Designing a minibinder against endoribonuclease YbeY

The target is endoribonuclease YbeY from Planctomycetota: MNTTPANSTSPIVDASSESASDDDSAPPQSAPDPLPQSSPDNPLADFELHISREADDCAPSTDGWLEPMIRKALIAADVTTGSLGINIVHDDRMADLHMQFMNIPGTTDVLTFDMRDDTADPFEGDIVICIDEAARQAEAHKHDTRTELLLYAVHGILHLLGYDDHELEDFQTMHKREDEILQAIGIGKVFNLKPDDKPKGYQSNQ

The starting minibinder is: RRRPGETPEEHLERLRELVASPPNFAAALREARRQRELPDFLDAAAELMKENPAFRAEVDRIVSSRR

Computed backbone of the complex, before any changes:
């Protein structure tokens, strides 16, 4: 189940052999910006990330924290080509989308749209995230709302990679992977899974 | 979002053209995202799902949420 990302060591080794001594000084965003574009200095050069905020009173995605952290999470998840859209909404909008697309009343934390026909296709998907649910969970978990938004984005990314949290073994695998990513990007472990933890809403009736 | 001067009917028709042959819902959603129209696209897609069972079935295969 978790066999795919185990190869992260190989790419890291090659990256360390780059001749950083030369500083090609041509780094970040030299291009005109009508398109999000590839750059050899950016591992996500062939990856398109868009964050939109229907929740107007949210901090903008360009406030300097969330977007860079999502980019780090993509790299840690070995997702370097493809595209991802993230739309941050309030409870009312999420409840509408949840009913419209899933026929389920009420808000939720994350909706994902998996655009790939095959897991071998380049990563492609969209995630809708509820900031009001993130705020409630951040209060309950004693961390801030932006960290919870990042958790929801990482969760959605893993869902789009084919992870699932409905069955017990899949739940444990997914949350372990979430913690690995969060640790790699400097957040640390959040789920701290124990062997008997179960998914929210897990049906144990066999 | 609906473009300046675009009526709701014109907006919906543009979205229908985006999902027409050969593009599927995924391709249309990606294009709406690139055009910064994702919120309006989701509204229009939800309306189309009410009228089009084949489109609804396509979206059902794509969308997920936690329960």
């Amino acid at each position: 189940m978790n066999t795919t990302p185990a190869n992260s060591t190989s790419p890291i080794v090659d990256a360390s052999s780059e001749s950083a001594s030369d500083d090609d000084s041509a780094p970040p965003q030299s291009a005109p910006d009508p398109l999000p574009q590839s750059s050899p200095d950016n591992p996500l050069a062939d990856f398109e990330l868009h964050i939109s905020r229907e929740a107007d009173d949210c901090a903008p995605s360009t406030d300097g924290w969330l977007e860079p952290m999502i980019r780090k999470a993509l790299i840690a998840a070995d997702v370097t080509t493809g595209s991802l859209g993230i739309n941050i909404v309030h409870d009312d909008r999420m409840a509408d989308l949840h009913m419209q697309f899933m026929n389920i009343p009420g808000t939720t934390d994350v909706l994902t749209f998996d655009m790939r026909d095959d897991t071998a296709d380049p990563f492609e998907g969209d995630i809708v995230i509820c900031i009001d649910e993130a705020a409630r969970q951040a209060e309950a978990h004693k961390h801030d709302t932006r960290t919870e938004l990042l958790l929801y984005a990482v969760h959605g990314i893993l869902h789009l990679l084919g992870y699932d949290d409905h069955e017990l073994e899949d739940f444990q695998t997914m949350h372990k992977r979430e913690d690995e990513i969060l640790q790699a990007i400097g957040i640390g472990k959040v789920f701290n899974l124990k062997p008997d933890d179960k998914p929210k809403g897990y049906q144990s009736n066999q | 979002r609906r473009r300046p001067g675009e009526t709701p009917e014109e907006h919906l028709e543009r979205l229908r053209e985006l999902v027409a042959s050969p593009p599927n819902f995924a391709a249309a959603l990606r294009e709406a995202r690139r055009q910064r129209e994702l919120p309006d696209f989701l509204d229009a897609a939800a309306e189309l799902m009410k009228e089009n069972p084949a489109f609804r079935a396509e979206v059902d295969r794509i969308v997920s949420s936690r329960r």

Every structure and binding outcome here is computed, and none is measured.

Step 1 is p.Ala45Val, in the binder's third helix, where alanine rests against target Phe101. It would seem from the prediction that this mutation leaves affinity higher. Valine keeps the same partner, and its extra methyl groups probably cover the aromatic ring better. This design becomes the baseline.

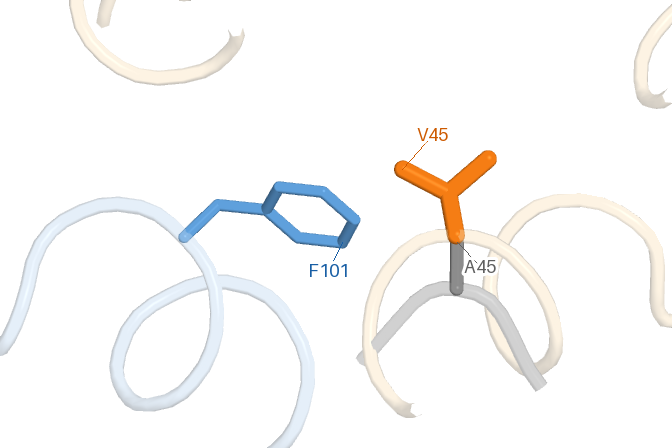
p.Ala45Val beside target Phe101, with the old side chain gray, the new one orange and the target blue. Only one of the repeated predictions is pictured each time, with dashes for its possible hydrogen bonds; only those that persist from model to model count as bonds in the text.

Step 2 is p.Arg56Lys + p.Ser64Lys. Arg56, in the fourth helix, grazes target Gln100, and Ser64, in the binder's strand, pairs backbone to backbone with target Thr112. Predicted consequence: greatly weakened binding, so the baseline stays. Lys56 finds no lasting partner, while Lys64 keeps the pairing. A long, charged side chain may fit poorly at 64, though either mutation could be responsible.

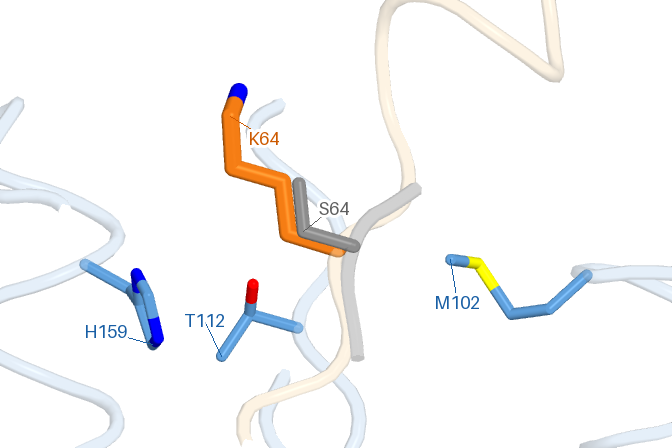
p.Ser64Lys with target Met102, Thr112 and His159.

Step 3 is p.Asn24Thr + p.Glu58His, at a loop and a fourth-helix position that both lack steady target contacts. With this pair, predicted affinity rises, and both mutations are carried forward. Thr24 hydrogen-bonds to and packs against target Asp117, while His58 stays out of contact. Binder Ala26 and Arg30 also engage that target loop, so anchoring it is a plausible explanation.

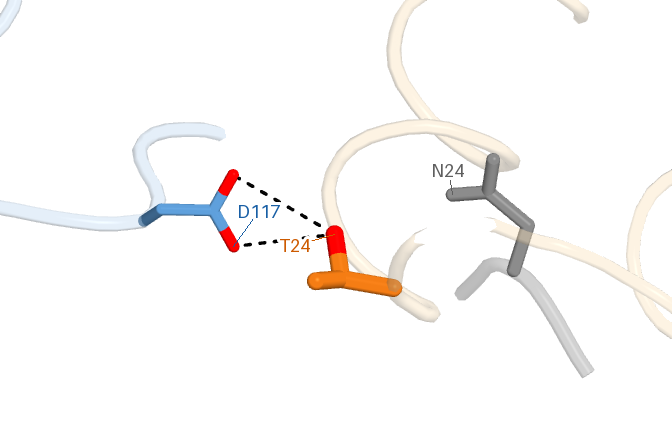
p.Asn24Thr near target Asp117, with the old binder superimposed on the new pose.

Step 4 is p.Leu42Ile + p.Arg67Gln. Leu42, in the third helix, lies against target Phe113, and the terminal Arg67 has no steady partner. The predicted effect on binding is strongly detrimental, and the pair is dropped. Ile42 contacts target Leu97 and Phe101 instead, Gln67 brushes target Asp165, and Thr24 loses its hydrogen bond. Isoleucine's earlier branching may keep it from reaching Phe113.

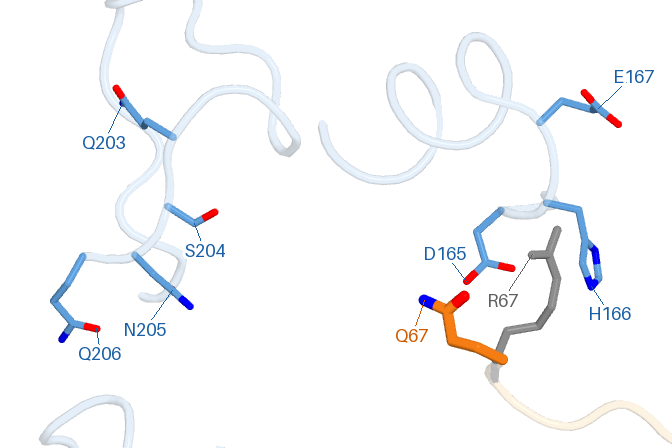
p.Arg67Gln near target Asp165, His166 and Glu167.

Step 5 is p.Ala26His + p.Ser64Leu. Ala26, in the second helix, touches target Asp117, while Ser64 pairs with target Thr112 and touches His159. It would seem that these mutations leave modelled affinity far lower, and neither is kept. His26 hydrogen-bonds to the target loop, and Leu64 adds packing on target Asp114 and Leu160. However, binder Thr24 and Arg30 lose hydrogen bonds, suggesting that added bulk displaces better interactions.

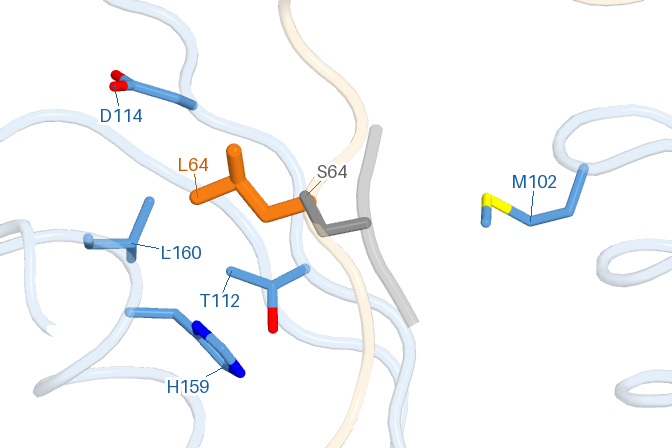
p.Ser64Leu among target Met102, Thr112, Asp114, His159 and Leu160.

Step 6 is p.Thr24Phe + p.Arg66Met. Thr24 bonds to target Asp117, while Arg66, in the strand, forms a salt bridge with target Asp109 and touches His155. Predicted consequence: much weaker binding, leaving the baseline unchanged. Phe24 has no hydroxyl and loses contact. Met66 pairs with the backbone of target Val110 but cannot form a salt bridge. Losing both polar interactions probably outweighs that gain.

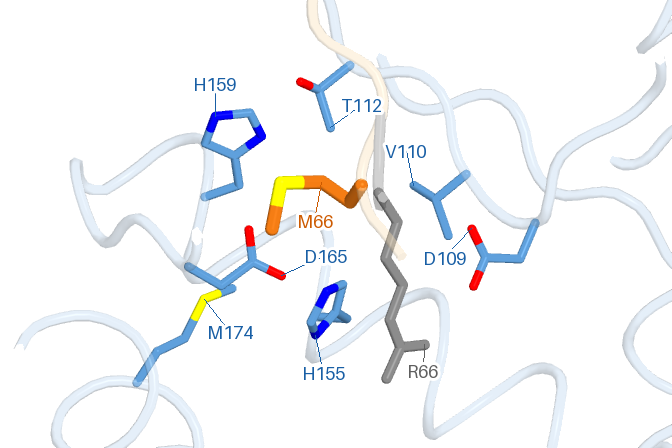
p.Arg66Met with target Asp109, Val110, His155 and His159.

Step 7 is p.Thr24Ser + p.Arg36Met. Thr24 bonds to and packs against target Asp117, and the loop residue Arg36 has no steady contact. With these mutations, computed affinity rises, giving a new baseline. Serine preserves the hydrogen bond, and Met36 makes no lasting contact. Elsewhere, binder Ser65 gains a hydrogen bond to target His98, but the mutated residues' own contacts do not explain the improvement.

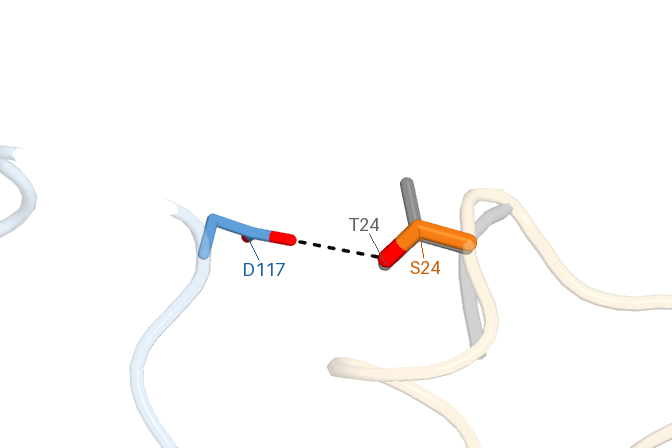
p.Thr24Ser beside target Asp117.

Step 8 is p.Ala26Tyr + p.Leu29Phe, both in the second helix. Ala26 touches target Asp117, and Leu29 skims target Met115. The modelled effect on binding is detrimental, so the baseline holds. Both rings pack against Met115, and Tyr26 also meets target Arg116 and Asp117. Binder Arg30 loses its salt bridge to Asp117, perhaps because the rings crowd it.

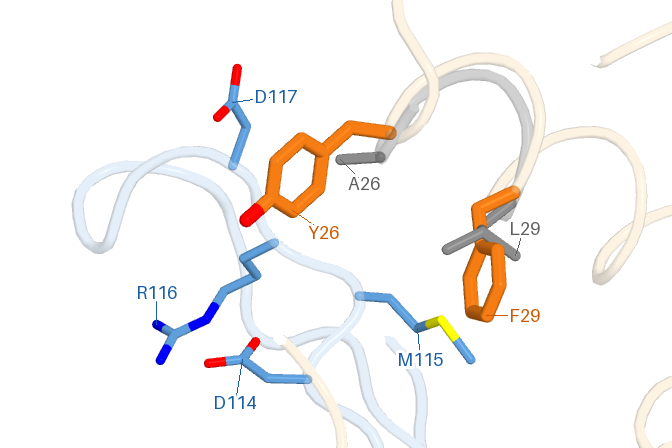
p.Ala26Tyr + p.Leu29Phe against target Asp114, Met115, Arg116 and Asp117.

Step 9 is p.Ser24Thr + p.Arg66His. Ser24 bonds to target Asp117, while Arg66 bridges to target Asp109 and touches His155. It would seem that this pair leaves predicted affinity higher, and it joins the baseline. Thr24 recovers its packing on Asp117. His66 makes backbone hydrogen bonds with target Thr108 and Val110, and also bonds to Thr112 and His159. Its compact polar ring probably lets the strand pair further along the target while supplying bonds that methionine lacked.

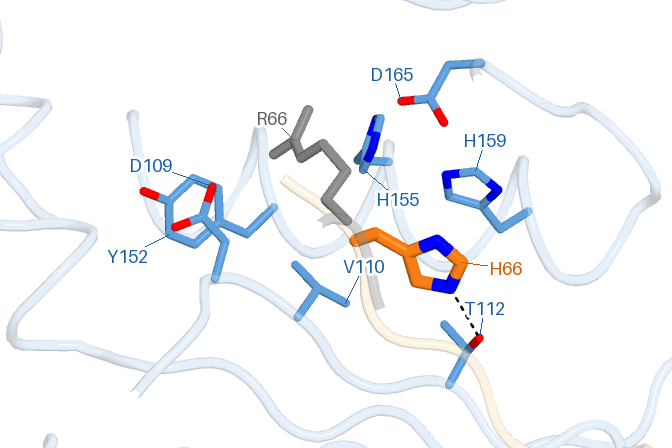
p.Arg66His with target Asp109, Val110, Thr112, His155 and His159.

Step 10 is p.Asn52Asp + p.His66Arg. Asn52 sits in a loop without steady target contacts, whereas His66 holds the network just described. Predicted consequence: weakened binding, and the pair is discarded. Asp52 remains out of contact, and Arg66 trades the network for its former salt bridge to target Asp109. This supports histidine at 66, although the added charge at 52 could contribute.

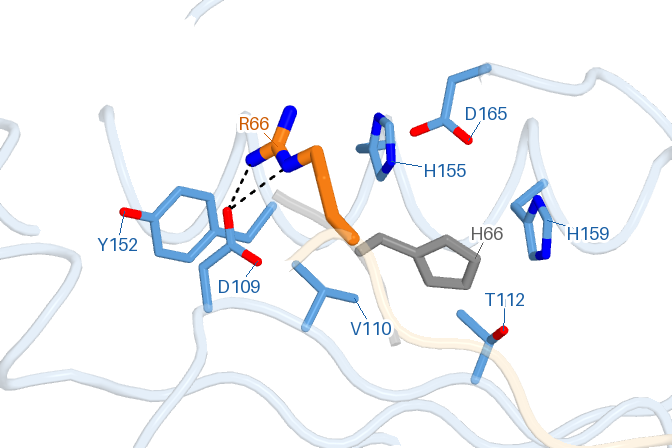
p.His66Arg with target Asp109, Val110, Thr112, His155 and His159.

Step 11 is p.Leu38Val + p.Arg67Met. Leu38, in the third helix, lies across target Gly85, Ile86, Asn87 and Asp126, and Arg67 now forms a salt bridge with target Asp109. With this pair, predicted affinity falls, so the baseline stands. Val38 reaches only Gly85 and Asn87, and Met67 merely brushes the target. Both the shorter reach and the lost charge could matter.

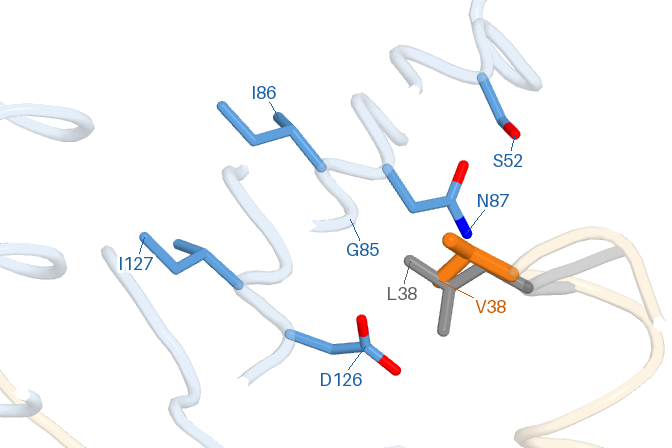
p.Leu38Val over target Gly85, Ile86, Asn87 and Asp126.

Step 12 is p.Met49Leu, at a third-helix residue resting on target Phe101. The computed effect on binding is detrimental, and methionine stays. Leucine still contacts the ring, but binder Thr24 and Ala26 lose their packing on target Asp117. Flexible methionine may fit better than a branched side chain, though the contacts give no clear cause.

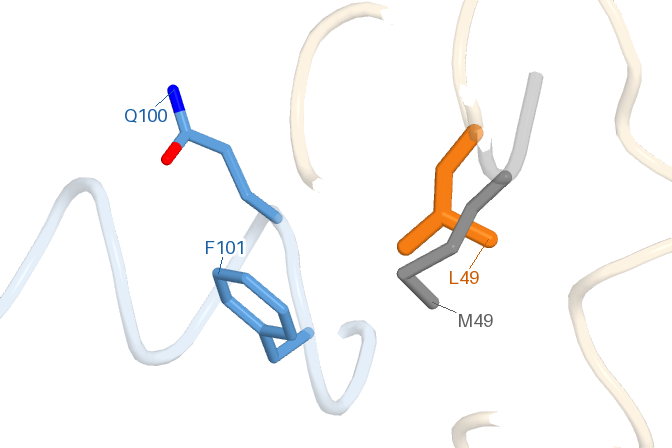
p.Met49Leu beside target Gln100 and Phe101.

Step 13 is p.Leu29Ile + p.Arg30His. Leu29 grazes target Met115. Arg30 bonds to the Met115 backbone, packs on that residue and target Glu124, and bridges to target Asp117. It would seem that the pair leaves modelled affinity lower, so it is set aside. Ile29 packs on Met115, but His30 retains only the backbone bond, and Thr24 releases Asp117. This acidic patch probably prefers arginine's length and charge.

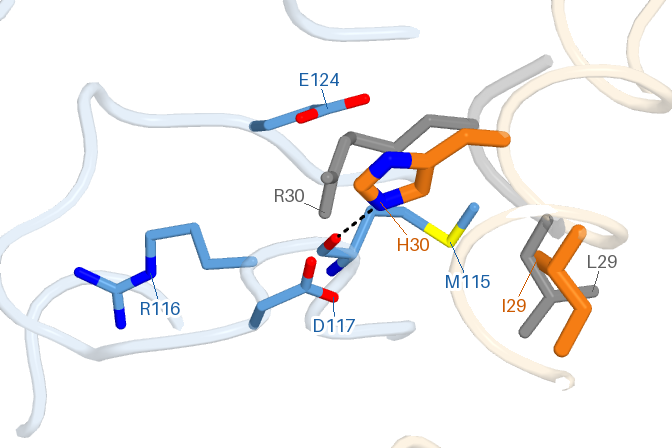
p.Leu29Ile + p.Arg30His with target Met115, Arg116, Asp117 and Glu124.

Step 14 is p.Arg2Gly + p.Ile62Lys. Arg2, near the binder's N-terminus, has no steady contact, and Ile62, ending the fourth helix, pairs with the backbone of target Asp114. Predicted consequence: roughly preserved binding, and the baseline is retained. Gly2 stays out of contact, while Lys62 keeps the pairing and adds a bond to the backbone of target Arg116. The main chain may matter more than the side chain at 62.

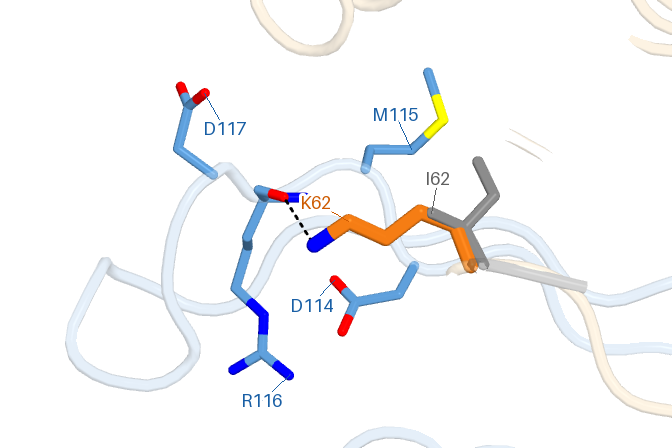
p.Ile62Lys beside target Asp114, Met115, Arg116 and Asp117.

Step 15 is p.Ala26Val, where alanine touches target Asp117. With this mutation, predicted affinity falls, and alanine remains. Valine still touches Asp117, but binder Thr24 loses both its bond and its packing there. This single mutation suggests that even modest bulk at 26 disrupts the anchor, consistent with the histidine and tyrosine variants.

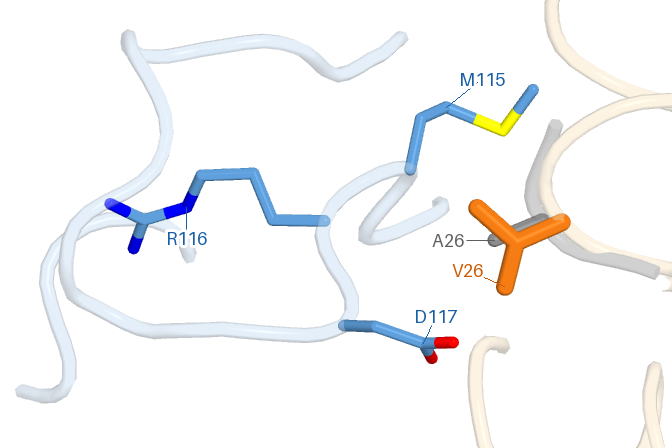
p.Ala26Val with target Met115, Arg116 and Asp117.

Step 16 is p.Leu29Thr + p.Val45Trp. Leu29 skims target Met115, and Val45 sits against target Phe101. The predicted effect on binding is severely detrimental, and neither mutation is adopted. Thr29 packs on Met115, and Trp45 spreads across target Phe101, Phe113 and Met115, but binder Thr24 and Ala26 let go of target Asp117. Tryptophan may overfill a space that suits valine.

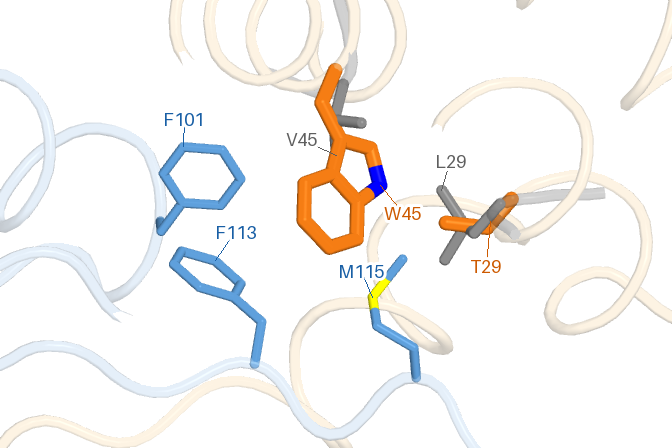
p.Leu29Thr + p.Val45Trp against target Phe101, Phe113 and Met115.

Step 17 is p.Leu38Asn + p.Ala46Leu, both in the third helix. Leu38 covers target Gly85, Ile86, Asn87 and Asp126, while Ala46 meets target Gln100 and Phe101. It would seem that these mutations leave computed affinity far lower, so the baseline is unchanged. Asn38 keeps only Asn87, Leu46 gains no partners, and Thr24 again releases target Asp117. Lost coverage at 38, as with valine, or crowding at 46 may be responsible.

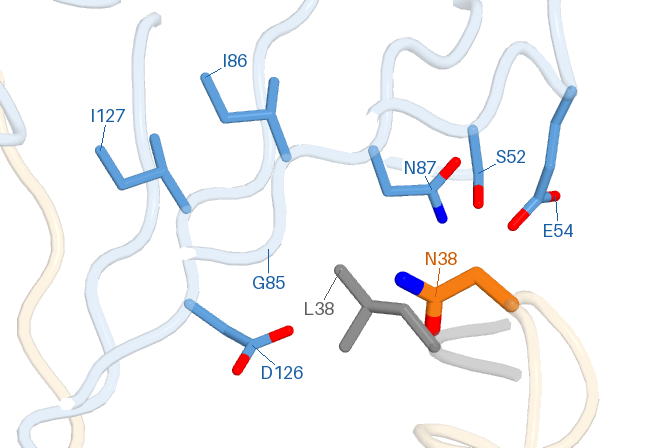
p.Leu38Asn near target Gly85, Ile86, Asn87 and Asp126.

The best design overall comes from step 9 and carries p.Asn24Thr + p.Arg36Met + p.Ala45Val + p.Glu58His + p.Arg66His. It is predicted to bind far better than the starting design, with a confidently modelled interface: RRRPGETPEEHLERLRELVASPPTFAAALREARRQMELPDFLDAVAELMKENPAFRAHVDRIVSSHR

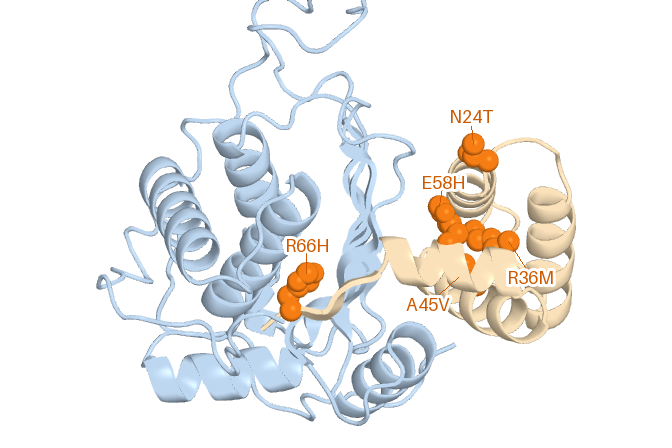
The final complex, with the target pale blue, the binder pale orange and side chains that differ from the start as orange spheres.

The predictions favor a binder that covers target Phe101 and Phe113 with moderately sized hydrophobic side chains: Leu42, Val45, Ala46 and Met49, supported by Val59 and Val63. Binder Leu38 spans the neighboring target strands. At target Asp117, they favor a small hydroxyl-bearing residue at binder position 24, alanine at 26 and arginine at 30. Along the target's Val110 to Asp114 stretch, they favor backbone pairing, with serine at binder position 64, histidine at 66 and Arg67 beside target Asp109.

The predictions argue against enlarging position 26 and, less certainly because those mutations come in pairs, against bulk at 64, tryptophan at 45 or shorter side chains at 38. Extra contacts alone are a poor guide, especially when they come at the cost of the hydrogen bond to target Asp117.